The target here is chagasin, a proteinase inhibitor of family I42, from Spirosoma; the sequence shown may be one domain of it. Chagasin-type proteins are known for blocking papain-like cysteine proteases. The binder is a nanobody of 120 residues, numbered straight along the chain. Every structure and every outcome described below comes from computation, not from an experiment.

Target sequence: MNLGLLLHIVLSCTNLMPPEDSVRRVRQGEVFTISLPSSIGTGYTWQLARPADSTHLTFMSKRYIAANDLDGGPGTDQFTFRAVKKGRVRLRFQYVRPWEKTLPKDTRYQTFSITIF

Starting nanobody: QVQLQESGGGLVQAGGSLRLSCAASGRVSDDWIRAWFRQTPGKEREFVAAIYWEVGSTLYADSVKGRLTISRGNAKNTVSLQMNVLKPDDTAVYYCAAFDLTAELFKPYWGQGTQVTVSS

Computed backbone of the complex, before any changes:
């Protein structure tokens, strides 16, 4: 059995890991944004799955930015935070219709790991 | 704070039309969704129609497509529901709703409702 091949495969898999957690590094006191592509005509929009960790982050604003102002179409949900305390915190977002209380099993999620230095 | 007030409900014969209006008071934003829901006794509120205010995109329940139309109203901060070819099954209390998409978490606002009765 070729041990060199196995090690290469492991390293390749590590480098090609799906981005389950997008990584952000920000300075304490910095204002930063998370932008998530959204399609407004479907009724779906991004929201936090739970309140942000208020000891490390302050939520500042959320807005939708249309990609094309002539026609309704794809765009971006933009979330703005301030980093307030050093450490590591995760933000989980869910792509939902605001009026649906029970989420389907195939609900889209996006997670960000924020390191505040 | 936002408050919603519906108007335009009433009694109409099957095949007829009604136009509902919903006025919003307080601070509303272009990033909000305005919507109509309806409820019959003993059932949960059912989605009818929504409009994303800024871009004008609309979404409808399958049961009302082609008959009901959501749009911006004539007065400031109003949304309308034009209801055509009404059926007895459309009899319900109609609620205006607004969803604040700018908040950290969703924050829904509801009106008090207006009765629509469609006689056979």
């Amino acid at each position: 059995m070729n041990l060199g091949l196995l090690l290469h495969i492991v390293l390749s898999c590590t480098n090609l890991m799906p981005p389950e957690d997008s990584v952000r590094r920000v300075r304490q006191g910095e204002v930063f944004t998370i932008s998530l592509p959204s399609s407004i005509g479907t009724g779906y929009t991004w929201q936090l799955a739970r309140p942000a960790d208020s000891t490390h982050l302050t939520f500042m604003s959320k807005r939708y930015i249309a990609a094309n102002d002539l026609d309704g179409g794809p765009g971006t949900d933009q979330f703005t935070f301030r980093a307030v305390k050093k450490g590591r915190v995760r933000l989980r977002f869910q792509y939902v219709r605001p009026w649906e209380k029970t989420l389907p099993k195939d609900t889209r999620y996006q997670t960000f790991s924020i390191t505040i230095f | 704070q936002v408050q919603l007030q519906e108007s335009g409900g009433g009694l109409v014969q099957a095949g007829g039309s009604l136009r509902l209006s919903c006025a919003a008071s307080g601070r509303v934003s272009d990033d909000w969704i305005r919507a109509w829901f309806r409820q019959t006794p003993g059932k949960e509120r059912e989605f009818v129609a929504a409009i994303y205010w800024e871009v004008g995109s609309t979404l409808y329940a399958d049961s009302v497509k082609g008959r009901l139309t959501i749009s911006r109203g004539n007065a400031k901060n109003t949304v309308s529901l034009q209801m055509n070819v009404l059926k007895p099954d459309d009899t319900a209390v109609y609620y205006c709703a607004a969803f604040d998409l700018t908040a950290e978490l969703f924050k829904p606002y509801w009106g008090q409702g207006t009765q629509v009765t469609v006689s056979s």

In the starting model, the nanobody sits on strands and loops of the target, and much of the contact is greasy. The target's Trp99 is a hub: the binder's Ile33, Phe37, Phe47, Ala50, Leu59 and Phe99 all touch it. The third binding loop (CDR3) supplies Leu101, Glu104, Leu105 and Phe106, which reach target residues from Thr45 to Pro51, along with Phe59, Val96 and Pro98. Glu104 also hydrogen-bonds through its side chain to the backbone of the target's Ala52. In CDR2, Tyr52 meets the target's Ile40 and Tyr64. Each mutant below is compared with the parent, meaning the best design so far.

What does a smaller ring do at position 52? The swap is Y52H, in CDR2, where the binder's tyrosine lies against the target's Ile40 and Tyr64.

Result: Y52H is predicted to be beneficial, and it joins the parent. His52 keeps Ile40 but loses steady contact with Tyr64. The listed contacts shrink, so they don't explain the gain.

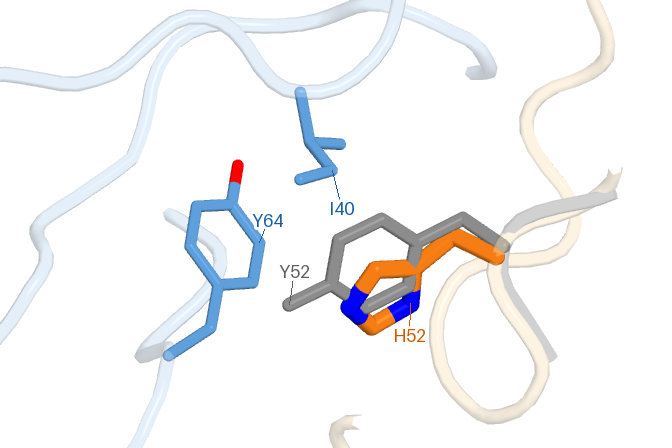
Y52H beside the target's Ile40 and Tyr64, with the old side chain in gray, the new one in orange and the target's residues in blue. Only one of the repeated predictions is pictured each time, with dashes for its possible hydrogen bonds; some don't hold up in repeat predictions, and the text doesn't count them.

Can CDR2 take a bulky ring while CDR3 takes a polar one? This mutant pairs V55F with L105H. Val55 touches the target's Ile40 and Tyr64; Leu105 touches Leu48, Arg50 and Pro51.

Result: the pair is predicted to be deleterious, so the parent stays. Phe55 trades Ile40 for Ala66, while His105 holds all three of its neighbors. The binder's Leu101 also loses Thr45. A polar ring may suit the greasy Leu48 and Pro51 less well, but the two swaps can't be separated.

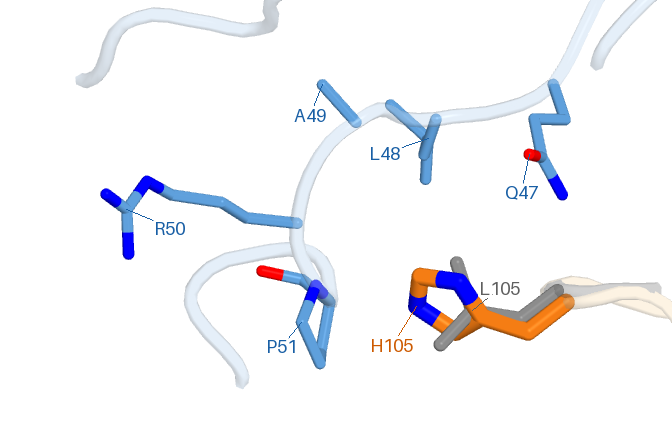
L105H near the target's Gln47, Leu48, Ala49, Arg50 and Pro51.

Does the interface need the charge at position 104? H52V and E104I are made together. His52 touches the target's Ile40. Glu104 lies against Leu48 and Phe59, and its side chain hydrogen-bonds to the backbone of Ala52.

Result: the mutant is predicted to be neutral, and neither swap is kept. Val52 still meets Ile40. Ile104 gives up the Ala52 hydrogen bond but adds contact with the target's Phe79 and Phe81, and its backbone bonds to that of Leu48. The extra greasy contact probably offsets the lost bond.

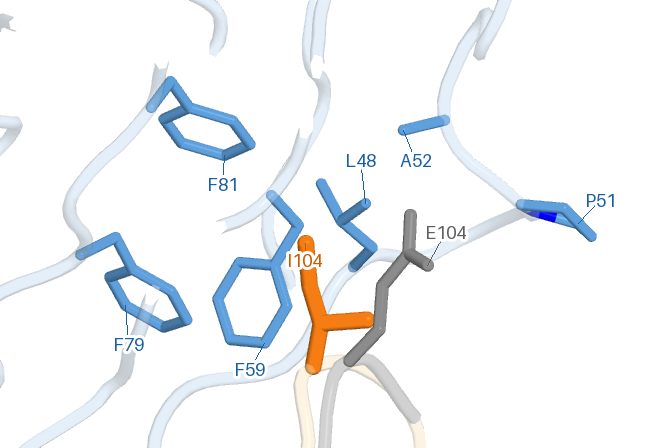
E104I with the target's Leu48, Pro51, Ala52, Phe59, Phe79 and Phe81.

What if two glutamates are shortened? The swaps are E54D and E104N. Glu54 has no lasting contact with the target, while Glu104 has the roles just described.

Result: this pair is predicted to be strongly deleterious, and the parent is unchanged. Asn104 still touches Leu48 and Phe59 but loses the bond to Ala52, and the binder's Leu101 loses Pro98. Asparagine is shorter than glutamate and, unlike isoleucine, adds no greasy contact in exchange, which may be why it fares worse. Asp54 still touches nothing steadily.

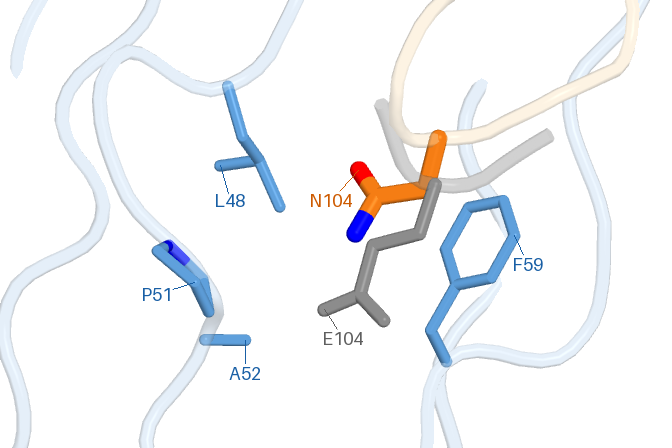
E104N near the target's Leu48, Pro51, Ala52 and Phe59.

Could a long, charged side chain work in CDR1? I33R is tested alone. Ile33 touches the target's Pro98 and Trp99.

Result: the swap is predicted to be deleterious and is dropped. Arg33 gains a side-chain hydrogen bond to the backbone of Ile40 and touches Gly43, yet it loses Pro98. Placing a positive charge against the greasy face of Trp99 likely costs more than the new bond returns.

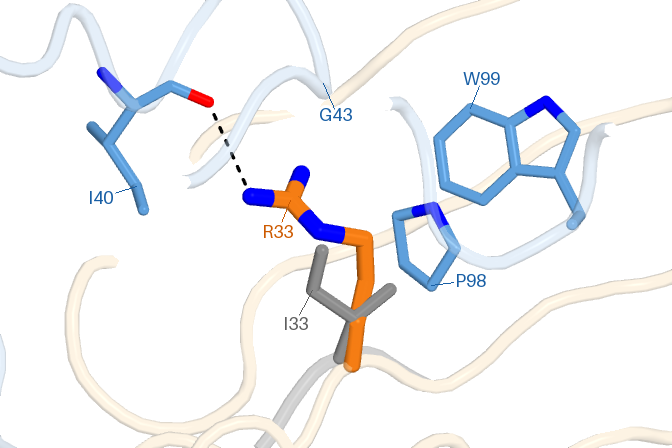
I33R beside the target's Ile40, Gly43, Pro98 and Trp99.

How does the interface respond to a more polar CDR2 and a barer CDR3? V55T and T102G arrive together. Val55 meets the target's Ile40 and Tyr64, and Thr102 makes only slight contact with Phe59 and Lys62.

Result: the pair is predicted to be beneficial, and both swaps are carried forward. Thr55 keeps Tyr64 but not Ile40, and Gly102 is still only a light neighbor. The notable gain is elsewhere: the binder's Asp31 now forms a salt bridge with the target's Lys62. That pairing of opposite charges may account for the improvement, though which swap brings it about is unclear.

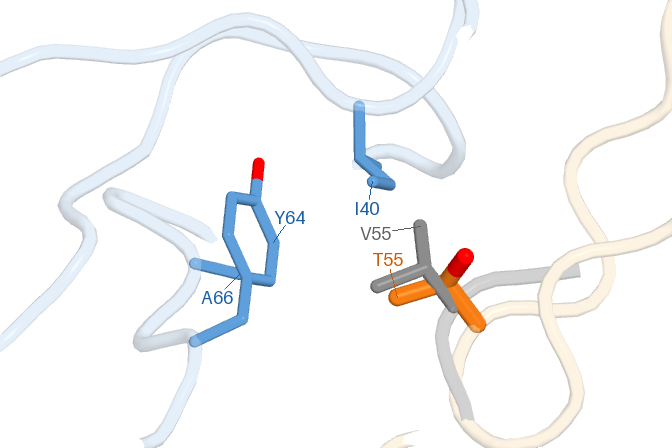
V55T with the target's Ile40, Tyr64 and Ala66.

Is there room for more bulk at position 50 and less at 101? The mutant combines A50V and L101S. Ala50 touches the target's Trp99; Leu101 touches Thr45 and Pro98.

Result: it is predicted to be strongly deleterious, and the parent stands. Val50 keeps Trp99. Ser101 has only a hydrogen bond from its own backbone to Lys62, so the side-chain contacts are gone. Asp31 loses its target partners too, and Leu59 loses Trp99. Serine is probably too small and polar to replace leucine here, but A50V may share the blame.

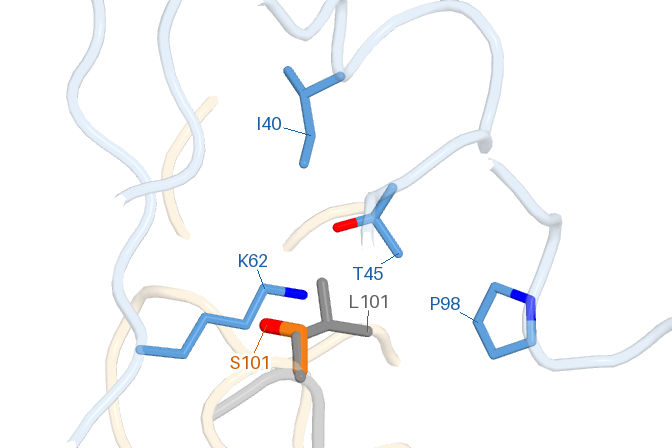
L101S near the target's Ile40, Thr45, Lys62 and Pro98.

What remains if position 33 has no side chain at all? I33G is a single swap, removing an isoleucine that rests against the target's Trp99.

Result: I33G is predicted to be strongly deleterious, and isoleucine stays. Gly33 has no lasting contact with the target. Asp31 also loses its salt bridge to Lys62 and its side-chain hydrogen bond to the backbone of Tyr64, and Leu105 loses Leu48. The simplest reading is that the interface needs greasy bulk beside Trp99.

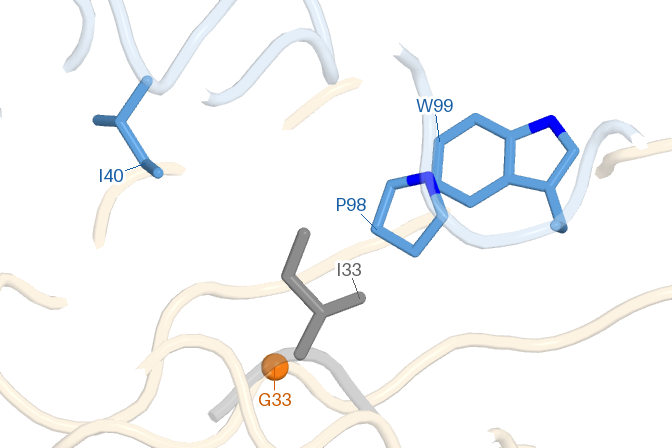
I33G beside the target's Ile40, Pro98 and Trp99.

Can the charge at position 31 be reversed while two greasy residues are trimmed? D31K, I33V and F106L are made at once. Asp31 holds Lys62 and the backbone of Tyr64, Ile33 touches Trp99, and Phe106 touches the target's Thr45, Gln47, Val96 and Pro98.

Result: the trio is predicted to be strongly deleterious, and nothing is kept. Lys31 has just a faint contact with Lys62 and Arg63, Val33 has no steady one, and Leu106 keeps only Gln47 and Pro98. Putting lysine near two positive residues likely hurts, but the share of each swap is unknown.

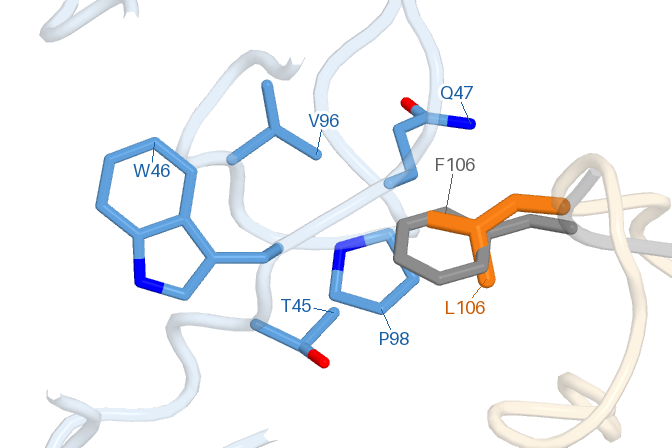
F106L with the target's Thr45, Trp46, Gln47, Val96 and Pro98.

Does CDR3 need both of its phenylalanines? F99L and F106E are combined. Phe99 touches the target's Pro98 and Trp99, and Phe106 has the four neighbors just named.

Result: the mutant is predicted to be strongly deleterious, and the parent is kept. Leu99 loses Trp99. Glu106 gains a hydrogen bond to Gln47 and a salt bridge to Lys62, but Asp31 loses its own bridge to that lysine, and Leu101 loses Pro98. The new polar contacts probably don't repay the lost aromatic ones.

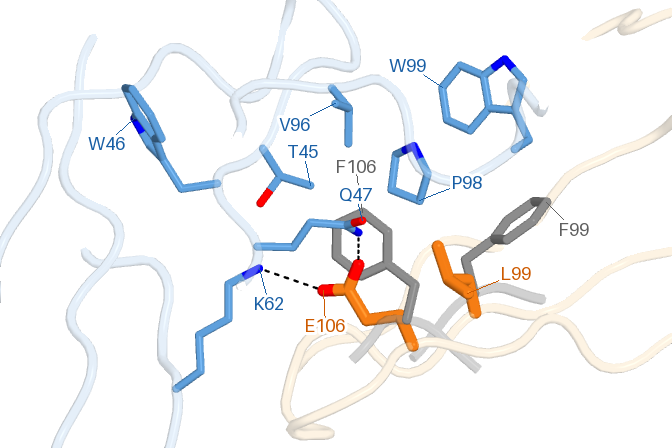
F99L and F106E near the target's Thr45, Trp46, Gln47, Lys62, Val96, Pro98 and Trp99.

What do a reshaped greasy residue, a new greasy one and a new charge do together? The swaps are I33L, S57I and P108D. Ile33 touches Trp99, Ser57 hydrogen-bonds through its side chain to the backbone of the target's Gly72, and Pro108 has no steady contact.

Result: this trio is predicted to be beneficial, and all three swaps enter the parent. Leu33 keeps Trp99, Ile57 now meets Ile40, and Asp108 forms a salt bridge with the target's Lys101. Ala50 and Leu59 lose Trp99. The added greasy contact and charge pair plausibly outweigh that, but no single swap can claim the gain.

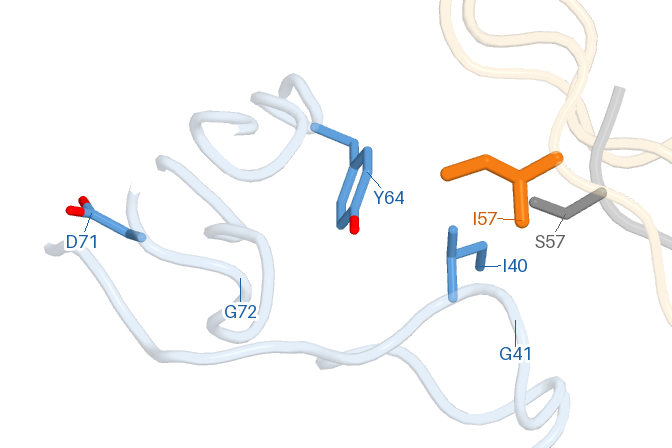
S57I with the target's Ile40, Gly41, Tyr64, Asp71 and Gly72.

Can position 104 lose its charge but keep its length, while Phe106 loses its ring? The mutant carries E104Q and F106I. Glu104 still touches Leu48 and Phe59 and bonds to the backbone of Ala52; Phe106 still has its four neighbors.

Result: the pair is predicted to be neutral, so the parent carries on unchanged. Gln104 keeps the Ala52 bond and adds Pro51, whereas Ile106 loses Thr45 and Val96. Asp31 also ends up near the target's Asp77, a like charge. These gains and losses may simply cancel.

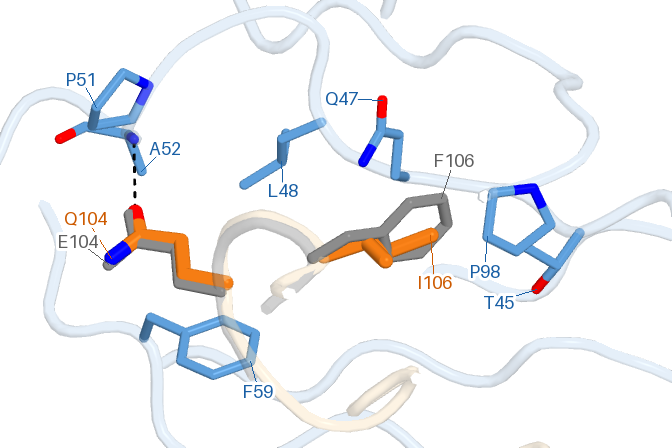
E104Q and F106I near the target's Thr45, Gln47, Leu48, Pro51, Ala52, Phe59 and Pro98.

Would a longer acid, a bare position 59 and a larger ring at 106 fit? D31E, L59G and F106W come together. Asp31 bridges to Lys62, touches Arg63 and bonds to the backbone of Tyr64. Leu59 touches Gly41, and Phe106 is as before.

Result: the trio is predicted to be deleterious and is set aside. Glu31 loses the salt bridge but keeps its other contacts, Gly59 has only a slight touch on Gly41, and Trp106 retains all four neighbors. Leu33 loses Trp99, and Leu105 loses Leu48 and Arg50. The lost charge pair may contribute, though the cause can't be assigned.

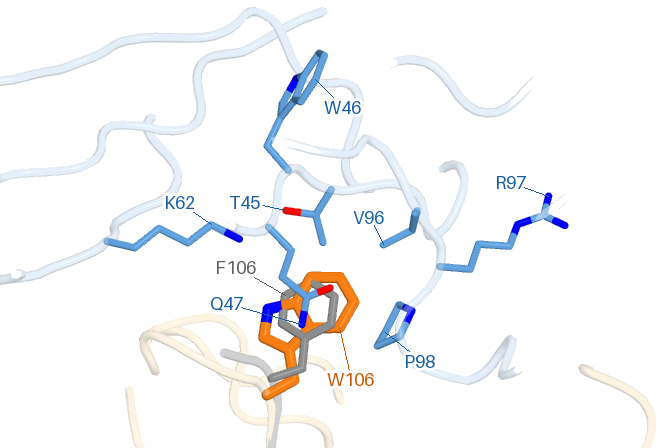
F106W with the target's Thr45, Trp46, Gln47, Lys62, Val96, Arg97 and Pro98.

How much do the rings at 52 and 106 matter? H52T and F106L remove both. His52 now touches the target's Ile40 and Tyr64, and Phe106 has its usual four neighbors.

Result: the pair is predicted to be deleterious, leaving the parent in place. Thr52 keeps only Ile40, and Leu106 keeps only Gln47 and Pro98. Asp31 loses Lys62 and Tyr64, and Thr55 loses Tyr64. Smaller side chains without rings probably cover less of the target.

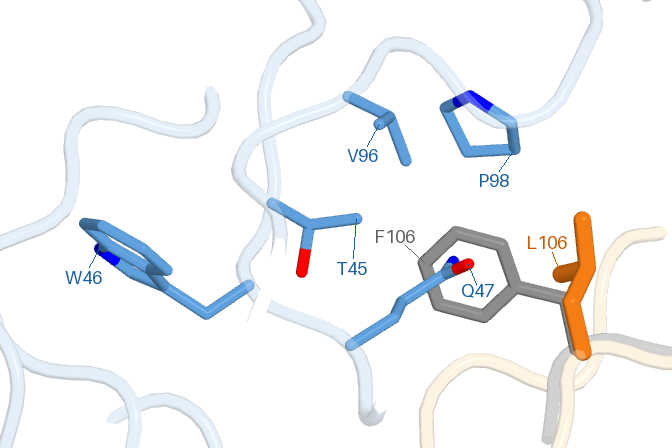
F106L near the target's Thr45, Trp46, Gln47, Val96 and Pro98.

Can two acids be replaced by greasy residues? This mutant has E54V and E104M. Glu54 makes slight contact with Tyr64, and Glu104 keeps its familiar contacts and bond.

Result: it is predicted to be neutral, and neither swap is adopted. Val54 has no steady contact. Met104 loses the hydrogen bond but touches Leu48, Pro51, Ala52 and Phe59. Asp108 loses its bridge to Lys101, and Asp31 again lies near Asp77. Methionine's broader greasy contact may make up for the missing bond.

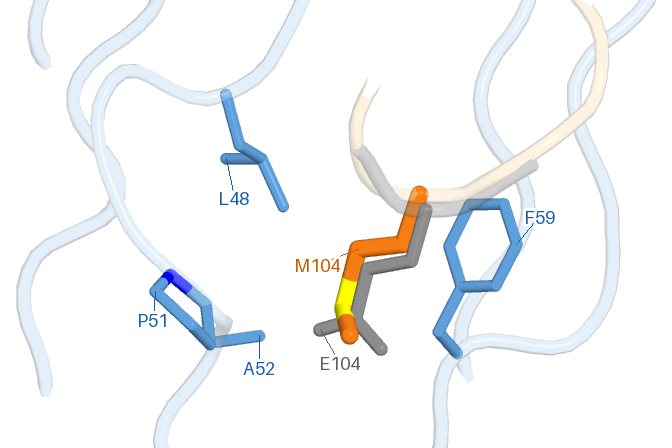
E104M with the target's Leu48, Pro51, Ala52 and Phe59.

What if the tip of CDR3 becomes larger and more polar? A103L, E104Q and L105R are tried together. Ala103 only grazes the target's Phe59, Glu104 is unchanged in its role, and Leu105 touches Leu48, Arg50 and Pro51.

Result: the trio is predicted to be neutral, and the parent remains. Leu103 still only grazes Phe59, and Gln104 keeps its bond to Ala52. Arg105 hydrogen-bonds through its side chain to Gln47 and to the backbones of Leu48 and Ala49, but it sits close to the target's Arg50. That like charge may offset the new bonds.

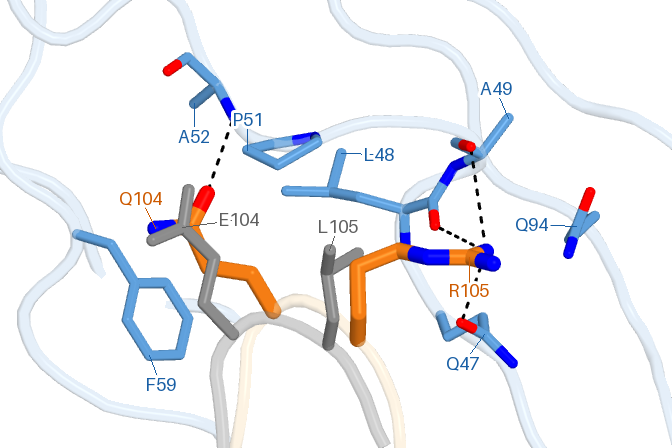
E104Q and L105R near the target's Gln47, Leu48, Ala49, Pro51, Ala52, Phe59 and Gln94.

Does a polar side chain suit position 59? L59Q is joined by G102A. Leu59 touches Gly41, and Gly102 makes slight contact with Phe59 and Lys62.

Result: the pair is predicted to be deleterious, and both swaps are rejected. Gln59 gains side-chain hydrogen bonds to the backbones of Thr42 and Gly43 and touches Thr42, while Ala102 still makes only slight contact. Asp31 loses Arg63. On balance, the contacts don't explain the setback.

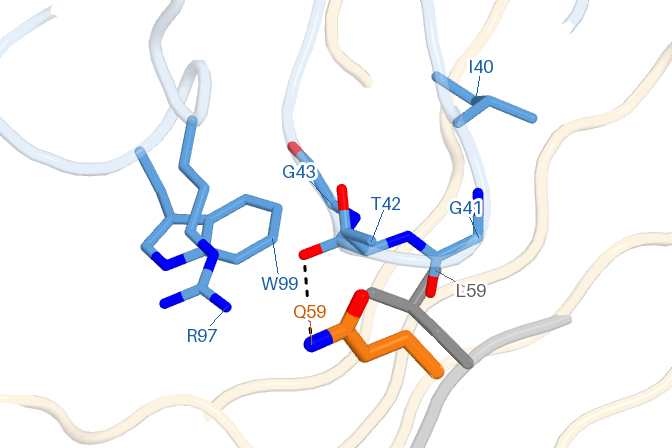
L59Q with the target's Ile40, Gly41, Thr42, Gly43, Arg97 and Trp99.

The best design therefore carries Y52H, V55T, T102G, I33L, S57I and P108D, and compared with the starting design it is predicted to be strongly beneficial.

Final nanobody: QVQLQESGGGLVQAGGSLRLSCAASGRVSDDWLRAWFRQTPGKEREFVAAIHWETGITLYADSVKGRLTISRGNAKNTVSLQMNVLKPDDTAVYYCAAFDLGAELFKDYWGQGTQVTVSS

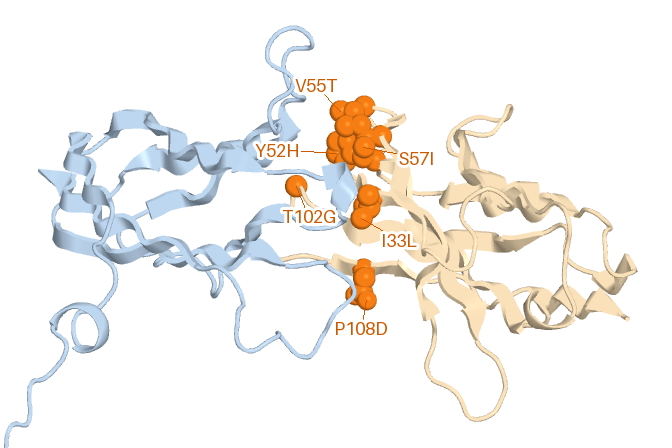
The whole final complex, with the target in pale blue, the nanobody in pale orange and the side chains that differ from the start as orange spheres.

What does this target want from a binder? Above all, the predictions favor greasy and aromatic cover over Trp99 and Pro98. At position 33 they favor isoleucine or leucine; arginine and glycine each fail on their own. Phe99 and Leu101 look worth keeping, though their replacements were tested only in company. At 106, phenylalanine is the safest choice: isoleucine is tolerated in a neutral pair, while leucine, tryptophan and glutamate appear only in losing combinations.

Position 104 is more flexible. Glutamine, isoleucine and methionine all appear in neutral mutants, so the predictions favor a side chain that either reaches the Ala52 backbone or adds greasy contact; asparagine, in its one losing pair, does neither. Leucine serves at 105, where arginine is tolerated among other swaps.

Around the edge, charge matters. An aspartate at 31 suits Lys62, and one at 108 can pair with Lys101; a lysine at 31 is best avoided. In CDR2, histidine at 52 is the one gain seen in isolation, while Thr55 and Ile57 come from winning combinations. Leucine at 59 is the cautious choice, since glycine and glutamine both occur in losing sets. The broad lesson is to protect the greasy center first, then place negative charges opposite the target's lysines.